# Designing a Minibinder Against a GNAT Acetyltransferase

## The starting design and how it sits

The target is an acetyltransferase of the GNAT family from Lishizhenia, possibly one domain of the full protein. Enzymes of this family move an acetyl group from acetyl-CoA onto another molecule.

Target sequence: MKTFNKHFQKTEELDHLVHYMILEVIPEINISKSADLKLDTVQIEDAESYFNNWLTVGEKWNWVGRIIAGEAALKEDLSKDTKHIFNIQLKEETIGLCEYEIKDGNCEIIYFGLKEAFIGKGWAKKAFELLLHRIYQHDLKRVWLHTCSLDAPQAKVFYRNFGFRTYKIQKERVTLWKQKKEQVQ

The binder is a minibinder of 63 residues.

Starting binder sequence: GTEVEIDVDNIDEEEVEEFLEDSSPEMIIELIEVFIEDGTPEQIKEFIEIVIKFLKKKFKKKQ

Binder residues V4, I6 and V8 pair backbone to backbone with target residues K171, I169 and Y167, so the binder's first segment extends a target strand. Nearby, E3 H-bonds to Q170, E5 forms a salt bridge with K168, and D9 forms one with R165. The end of helix 1 and the loop after it meet K171 through D22 and S23. Helix 2 lies across the target's strands: M27, E30, L31 and V34 cover D15 to L17, H19, T166 and I169, while D38 holds R160 and T166.

The structures are predicted, and so is every effect on binding: each is a computational judgement from how a structure prediction model rated the interface, not a measurement.

## The paired strand and the second helix

Problem: Can the paired segment carry polar side chains? The first candidate is V4→D + I6→D + V8→S. All three old residues pair through their backbones, with K171, I169 and Y167, and V8 also packs on Y167.

Solution: The candidate is predicted to be severely damaging, and the starting design remains the current lead. The model no longer places these residues with confidence, so no new contacts can be described. A likely reason is that two negative charges and a small polar group replace three greasy side chains.

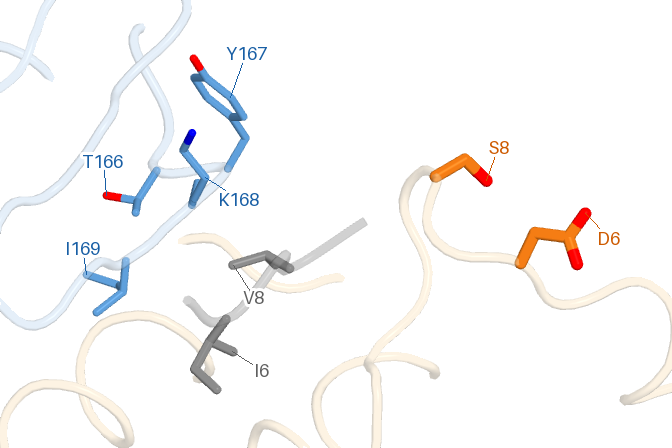
V8→S and I6→D laid onto the earlier design's pose, with old side chains gray, new ones orange, and target residues T166, Y167, K168 and I169 blue. Here and below, any dashes link polar atoms that lie close in one sampled model; a bond that most other predictions lack is treated as absent in the text.

Problem: What happens when two helix 2 side chains change character? The candidate is L31→V + E37→L. L31 packs on I169, and E37 lies against R160 without a salt bridge.

Solution: This one is expected to be a stronger binder and becomes the current lead, with both substitutions carried forward. V31 still packs on I169 and L37 on R160. Elsewhere, E30 gains a salt bridge with K156, while M27 loses K171 and D38 loses its packing on T166. These mixed shifts don't clearly explain the gain.

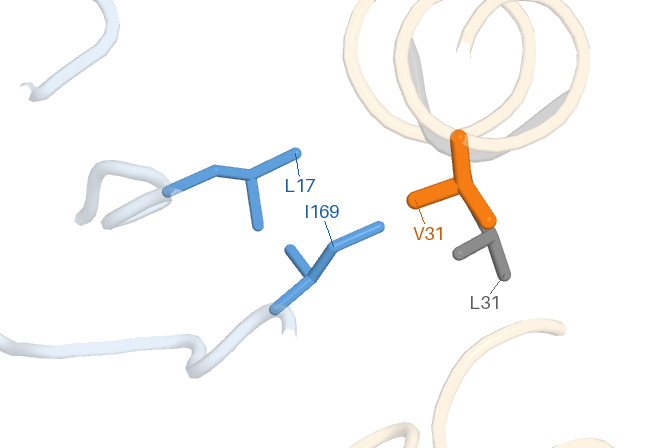
L31→V beside target residues L17 and I169.

Problem: Does the interface have room for tryptophan? The candidate is I6→W + D7→V + S23→W. I6 pairs with the backbone of I169, D7 only grazes Y167 and K168, and S23 H-bonds to K171.

Solution: It is predicted to be strongly harmful, so the current lead stands. W6 keeps its backbone pairing, V7 grazes Y167 alone, and W23 packs on L17 and K171. M27 regains K171, but D22 loses its backbone H-bond there and D38 loses one H-bond to T166. The sheer size of the two tryptophans may be the trouble, though D7→V is not ruled out.

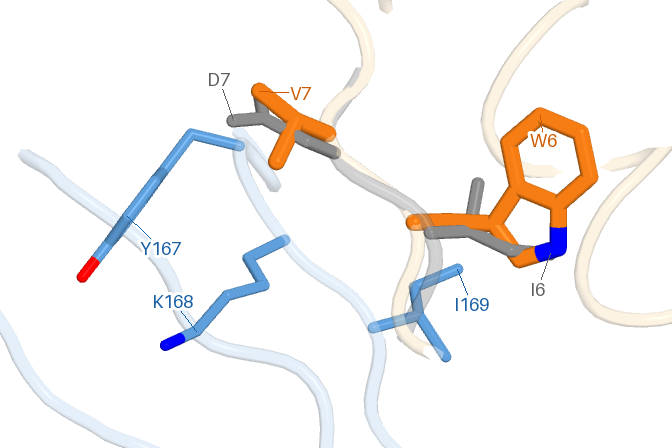
I6→W and D7→V beside target residues Y167, K168 and I169.

Problem: Is an acid at position 38 enough, whatever its length? The candidate is E3→Q + D38→E. E3 H-bonds to Q170. D38 packs on R160 and R165, forms a salt bridge with R160, and H-bonds to T166 and to its backbone.

Solution: The pair is expected to be a weaker binder, and the current lead is unchanged. Q3 packs on Q170 without the H-bond. E38 keeps the salt bridge and the H-bond to the backbone of T166 but loses the other H-bond to T166. The backbone H-bond to K171 passes from D22 to F19. Glutamate's extra length may suit this spot less well.

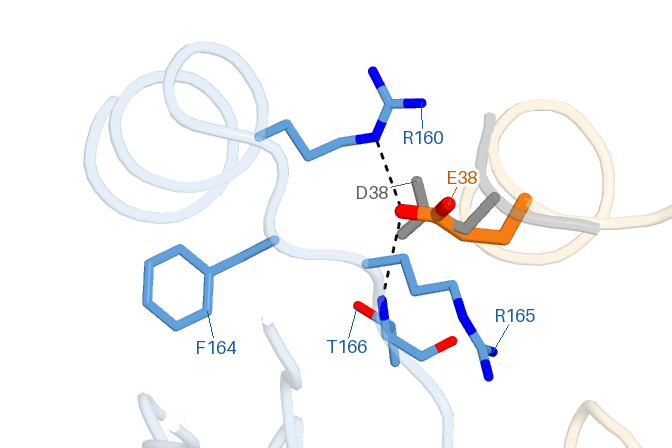
D38→E beside target residues R160, F164, R165 and T166.

Problem: Can the paired segment exchange one greasy side chain for another? The candidate is E3→Q + I6→V + V8→I. E3 H-bonds to Q170, I6 pairs with I169, and V8 pairs with and packs on Y167.

Solution: The set is predicted to be harmless, with no real change, so the lead stays as it is. V6 and I8 keep their backbone pairing, and I8 also reaches K168 and I169. Q3 again only packs on Q170, S23 loses its H-bond to K171, and E30 loses its salt bridge with K156. Greasy character is preserved, which probably matters here. Since E3→Q does no harm in this company, D38→E looks the likelier culprit in the previous candidate.

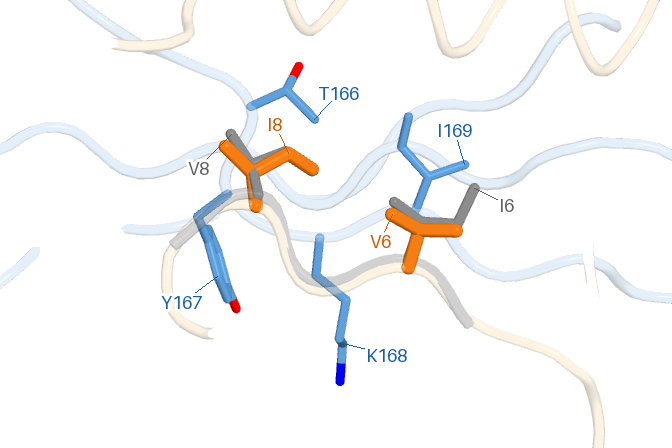
V8→I and I6→V beside target residues T166, Y167, K168 and I169.

## The binder's start and the first helix

Problem: What if the acid facing R165 becomes a base? The candidate is E3→D + D9→R + F19→A. E3 H-bonds to Q170, D9 forms a salt bridge with R165, and F19 touches L17 only lightly.

Solution: The candidate is predicted to be damaging, and the lead is kept. D3 holds its H-bond but comes close to the target's E172, a like charge. R9 turns to the binder's own E24 and packs on Y167. The backbone H-bond from D22 to K171 gives way to ones from A19 and E21, and D38 loses contacts with R160 and T166. Placing a positive charge near R165 probably hurts, but the three substitutions share the blame.

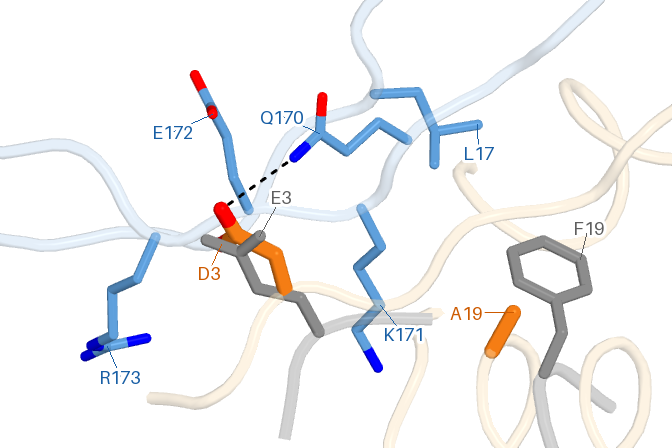
E3→D and F19→A beside target residues L17, Q170, K171, E172 and R173.

Problem: Can threonine stand in for valine on helix 2 while other positions shift too? The candidate is I6→V + S23→L + V34→T. I6 pairs with I169, S23 H-bonds to K171, and V34 packs on T166 and I169.

Solution: This trio is predicted to be tolerated, level with the current lead, which is retained. V6 keeps its pairing, L23 packs on K171 instead of H-bonding, and T34 adds H19 to its old contacts. F19 now packs on I169 and Q170, while E30 no longer packs on H19. Threonine is close to valine in size, which may be why it fits.

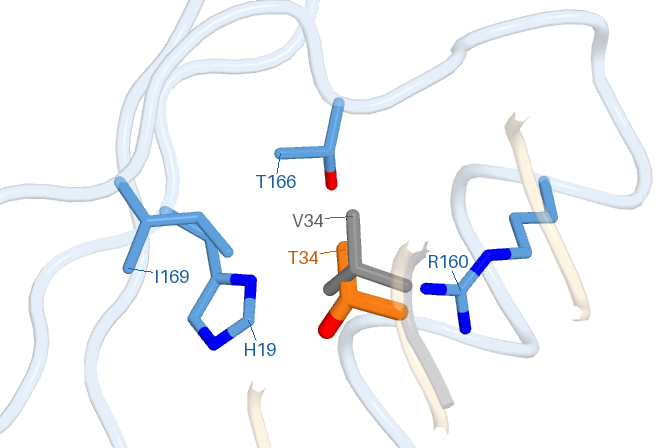
V34→T beside target residues H19, R160, T166 and I169.

Problem: How much do E3 and F19 matter when both shrink? The candidate is E3→D + F19→S. E3 H-bonds to Q170, and F19 brushes L17.

Solution: It is expected to be a weaker binder, leaving the lead in place. D3 merely grazes Q170 and S19 merely grazes K171. E21 takes over the backbone H-bond to K171 from D22. Shorter side chains reaching less of the target is a plausible cause, but the pair cannot be separated.

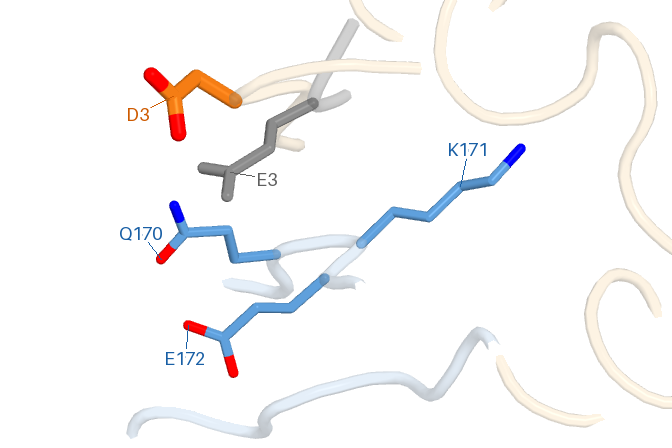
E3→D beside target residues Q170, K171 and E172.

## Charged contacts along the second helix

Problem: Would a greasy residue serve at position 30? The candidate is D9→E + E30→L. D9 forms a salt bridge with R165. E30 packs on L17 and H19, H-bonds to H19 and S149, and forms a salt bridge with K156.

Solution: The prediction is harmful, and the current lead carries on. E9 keeps its salt bridge, but L30 retains only L17. D38 also trades packing on R160 for packing on T166. Leucine has no charge or polar group with which to replace what E30 offers, the likeliest reason for the loss.

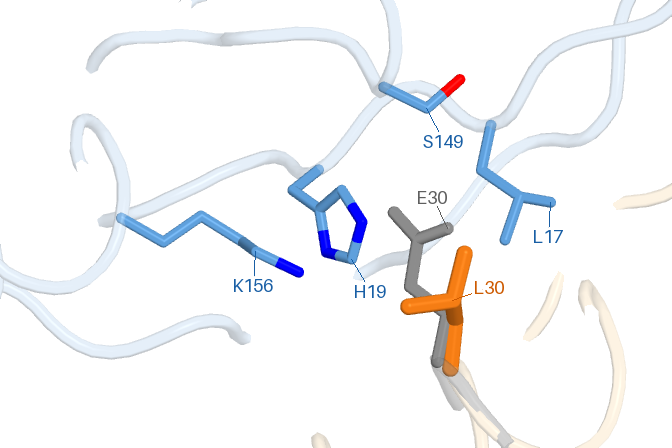
E30→L beside target residues L17, H19, S149 and K156.

Problem: What do the two neighbors facing R160 contribute? The candidate is L37→K + D38→T. L37 packs on R160. D38 packs on R160 and R165, forms a salt bridge with R160, and H-bonds to T166 and its backbone.

Solution: Together they are predicted to be damaging, so neither is adopted. K37 still packs on R160, but T38 keeps only R165, losing the salt bridge and both H-bonds. The backbone H-bond to K171 moves from D22 to F19. One base added and one acid removed beside an arginine would be expected to repel it.

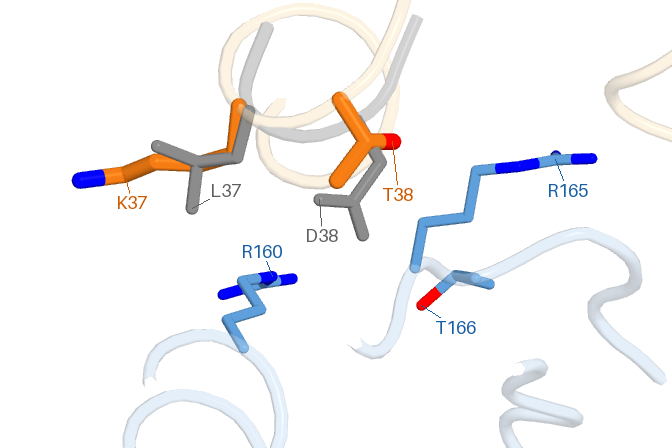
D38→T and L37→K beside target residues R160, R165 and T166.

Problem: Can M27 trade grease for charge? The candidate is E3→I + M27→E. E3 H-bonds to Q170, and M27 packs on D15, H16 and L17.

Solution: The exchange is predicted to be harmless, no better and no worse, and the lead does not change. I3 pairs with the backbone of K171 and packs on it. E27 keeps L17, gives up D15 and H16, and gains a salt bridge with K171. E5 picks up an H-bond to Q170. The new attraction between opposite charges may offset the lost packing.

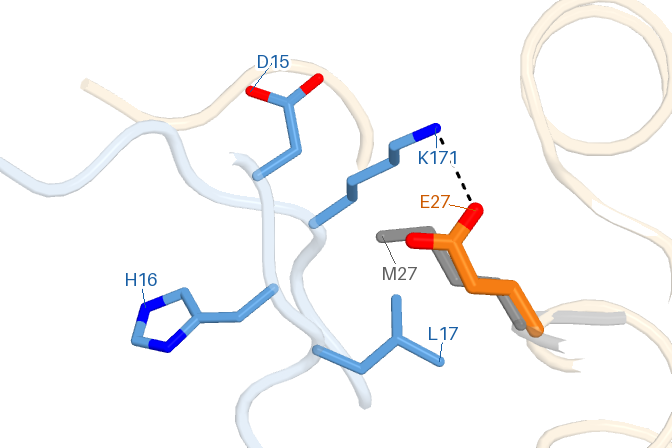
M27→E beside target residues D15, H16, L17 and K171.

## Strand and helix together

Problem: Is the salt bridge from E5 needed if its neighbors change as well? The candidate is E5→S + V8→L + V34→T. E5 packs on K168 and forms a salt bridge with it, V8 pairs with and packs on Y167, and V34 packs on T166 and I169.

Solution: The set is predicted to be advantageous and becomes the current lead, adding all three substitutions to the earlier two. S5 only grazes K168, I169 and Q170. L8 keeps its pairing and packs on T166, Y167 and I169, T34 reaches H19, and D38 packs on T166 again. Leucine's larger greasy surface may help, but the three effects are not separated.

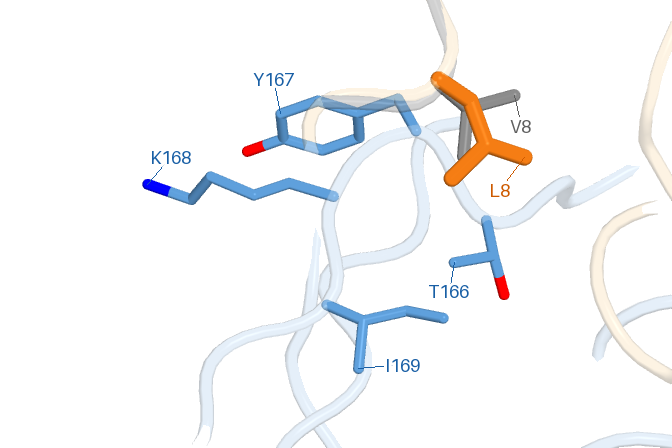
V8→L beside target residues T166, Y167, K168 and I169.

Problem: Can the acid at position 30 be shorter? The candidate is D22→Y + E30→D. D22 makes a backbone H-bond to K171. E30 packs on L17, H-bonds to H19 and S149, and forms a salt bridge with K156.

Solution: This candidate is predicted to be tolerated, matching the lead without replacing it. Y22 keeps the backbone H-bond. D30 keeps L17, H19 and the salt bridge, losing only S149. The preserved negative charge probably explains the even result.

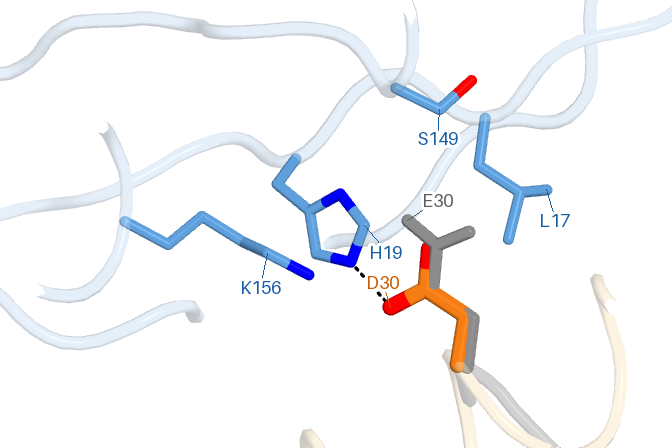
E30→D beside target residues L17, H19, S149 and K156.

Problem: Does more greasy bulk improve the helix? The candidate is E3→Y + V31→F + T34→I. E3 grazes Q170 and K171, V31 packs on I169, and T34 packs on H19, T166 and I169.

Solution: It is expected to be a far weaker binder, so the lead holds. Y3 packs on Q170, F31 stays on I169, and I34 adds K156 to its contacts. Yet E30 loses its salt bridge with K156, and D38 its packing on R165. The added bulk may disturb its surroundings, a reminder that extra contacts need not mean a better interface.

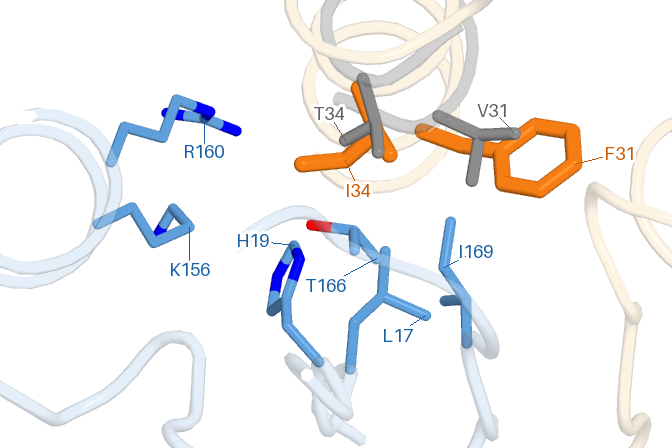
T34→I and V31→F beside target residues L17, H19, K156, R160, T166 and I169.

Problem: What if both acids of helix 2 lose their charge? The candidate is E30→S + L37→Y + D38→N. E30 H-bonds to H19 and S149 and forms a salt bridge with K156. L37 packs on R160. D38 forms a salt bridge with R160 and H-bonds to T166 and its backbone.

Solution: The prediction is heavily damaging, and the lead is untouched. S30 only grazes the target, and Y37 still packs on R160. N38 packs on T166 and keeps the H-bond to its backbone, but contact with R160 is gone. Losing two negative charges opposite K156 and R160 is the probable cause.

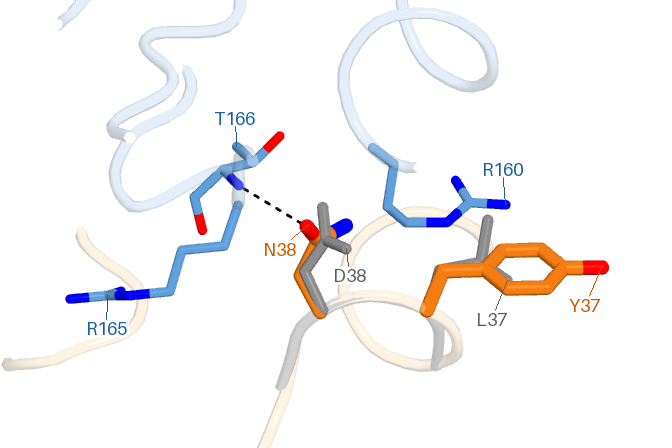
D38→N and L37→Y beside target residues R160, R165 and T166.

## The binder's ends and the turn between helices

Problem: Will the first segment accept proline? The candidate is E3→P + V4→P + D22→S. E3 grazes Q170 and K171, V4 pairs with the backbone of K171, and D22 makes a backbone H-bond to K171.

Solution: The change is predicted to be harmless, about even with the lead, which remains. P4 still pairs with K171, and both prolines pack on that residue and make backbone H-bonds to Q170. S22 keeps the backbone H-bond and adds another to K171. That the old backbone contacts survive is likely why little changes.

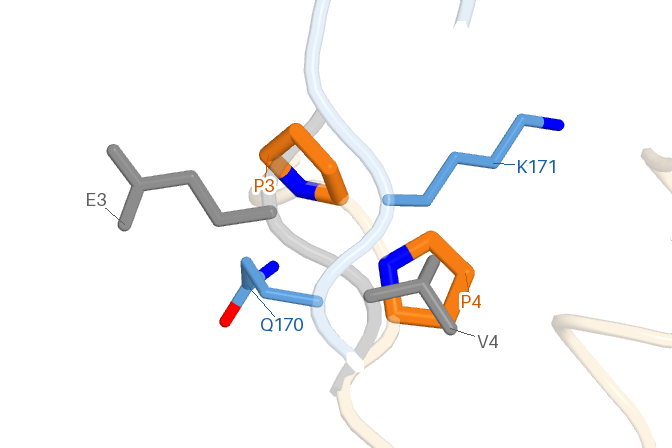
V4→P and E3→P beside target residues Q170 and K171.

Problem: Can greasy and aromatic groups replace the acids facing the arginines? The candidate is D9→L + L37→Y + D38→N. D9 forms a salt bridge with R165, L37 packs on R160, and D38 forms a salt bridge with R160 and H-bonds to T166 and its backbone.

Solution: The trio is predicted to be harmful, and the lead persists. L9 packs on Y167, and Y37 packs on R160 and R165. N38 retains T166 but not R160. Both salt bridges to arginine vanish with the acids, which plausibly outweighs the new packing.

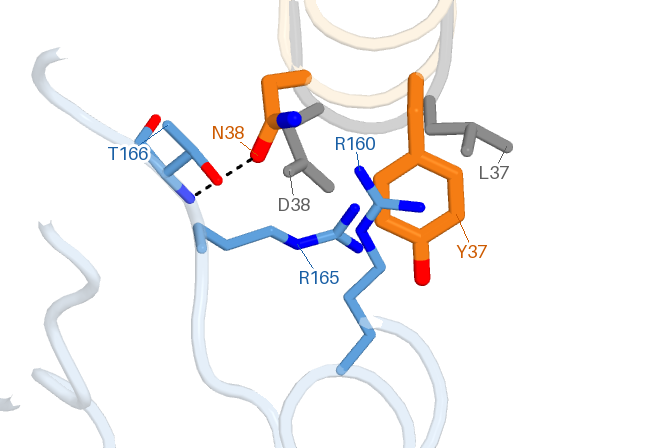
D38→N and L37→Y beside target residues R160, R165 and T166.

Problem: How freely can the turn facing K171 change? The candidate is D22→P + S23→Q. D22 makes a backbone H-bond to K171, and S23 also H-bonds to it.

Solution: It is expected to be a weaker binder and is not carried forward. P22 just grazes K171, and Q23 packs on it without an H-bond. M27 loses H16, though F19 gains L17. The loss of both H-bonds to K171 is a reasonable explanation.

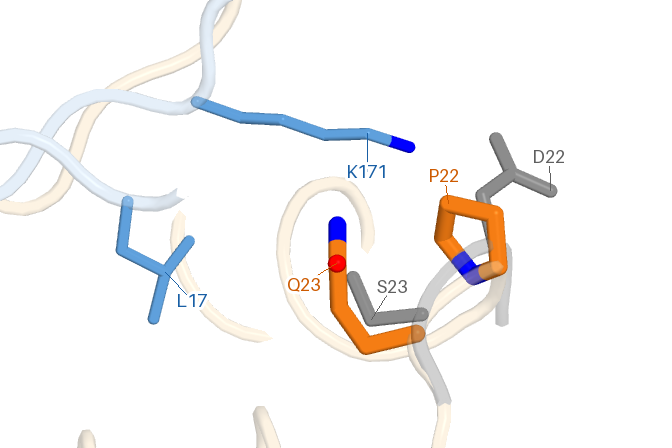
S23→Q and D22→P beside target residues L17 and K171.

The overall best is therefore the lead carrying E5→S + V8→L + L31→V + V34→T + E37→L, which is predicted to bind better than the starting design.

Final binder sequence: GTEVSIDLDNIDEEEVEEFLEDSSPEMIIEVIETFILDGTPEQIKEFIEIVIKFLKKKFKKKQ

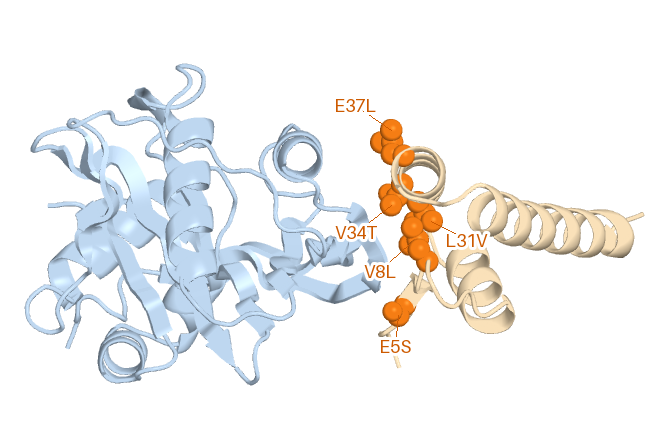
The whole final complex, with the target pale blue, the binder pale orange, and side chains that differ from the start shown as orange spheres.

## What this target wants from a binder

The predictions favor a strand that pairs with Y167, I169 and K171. Positions 6 and 8 do well with medium-sized greasy side chains: valine is tolerated at 6, isoleucine at 8, and leucine at 8 belongs to the best design. Acids or tryptophan in this segment appear only in candidates that fare far worse. Position 4 even accepts proline.

Acids suit the basic patch. D38, facing R160 and T166, is the clearest case: glutamate, threonine and asparagine there all come with losses, though never alone. Position 30 favors an acid facing K156, with aspartate tolerated and leucine or serine found in losing sets. At position 9, arginine and leucine accompany losses; so does glutamate, but alongside E30→L, so it remains unjudged.

On helix 2, the predictions favor modest side chains at 31 and 34, where valine and threonine serve well and the bulkier phenylalanine and isoleucine appear together in a poor candidate. Leucine at 37 belongs to the best design, while lysine and tyrosine there occur only beside changes at D38. M27 can become glutamate, which finds K171.

Around K171, the backbone H-bond from position 22 is worth keeping: tyrosine and serine preserve it, while proline accompanies its loss. Position 3 is more forgiving, accepting isoleucine or proline. Above all, avoid removing acids that face K156, R160 and R165, and don't assume that added bulk brings added binding.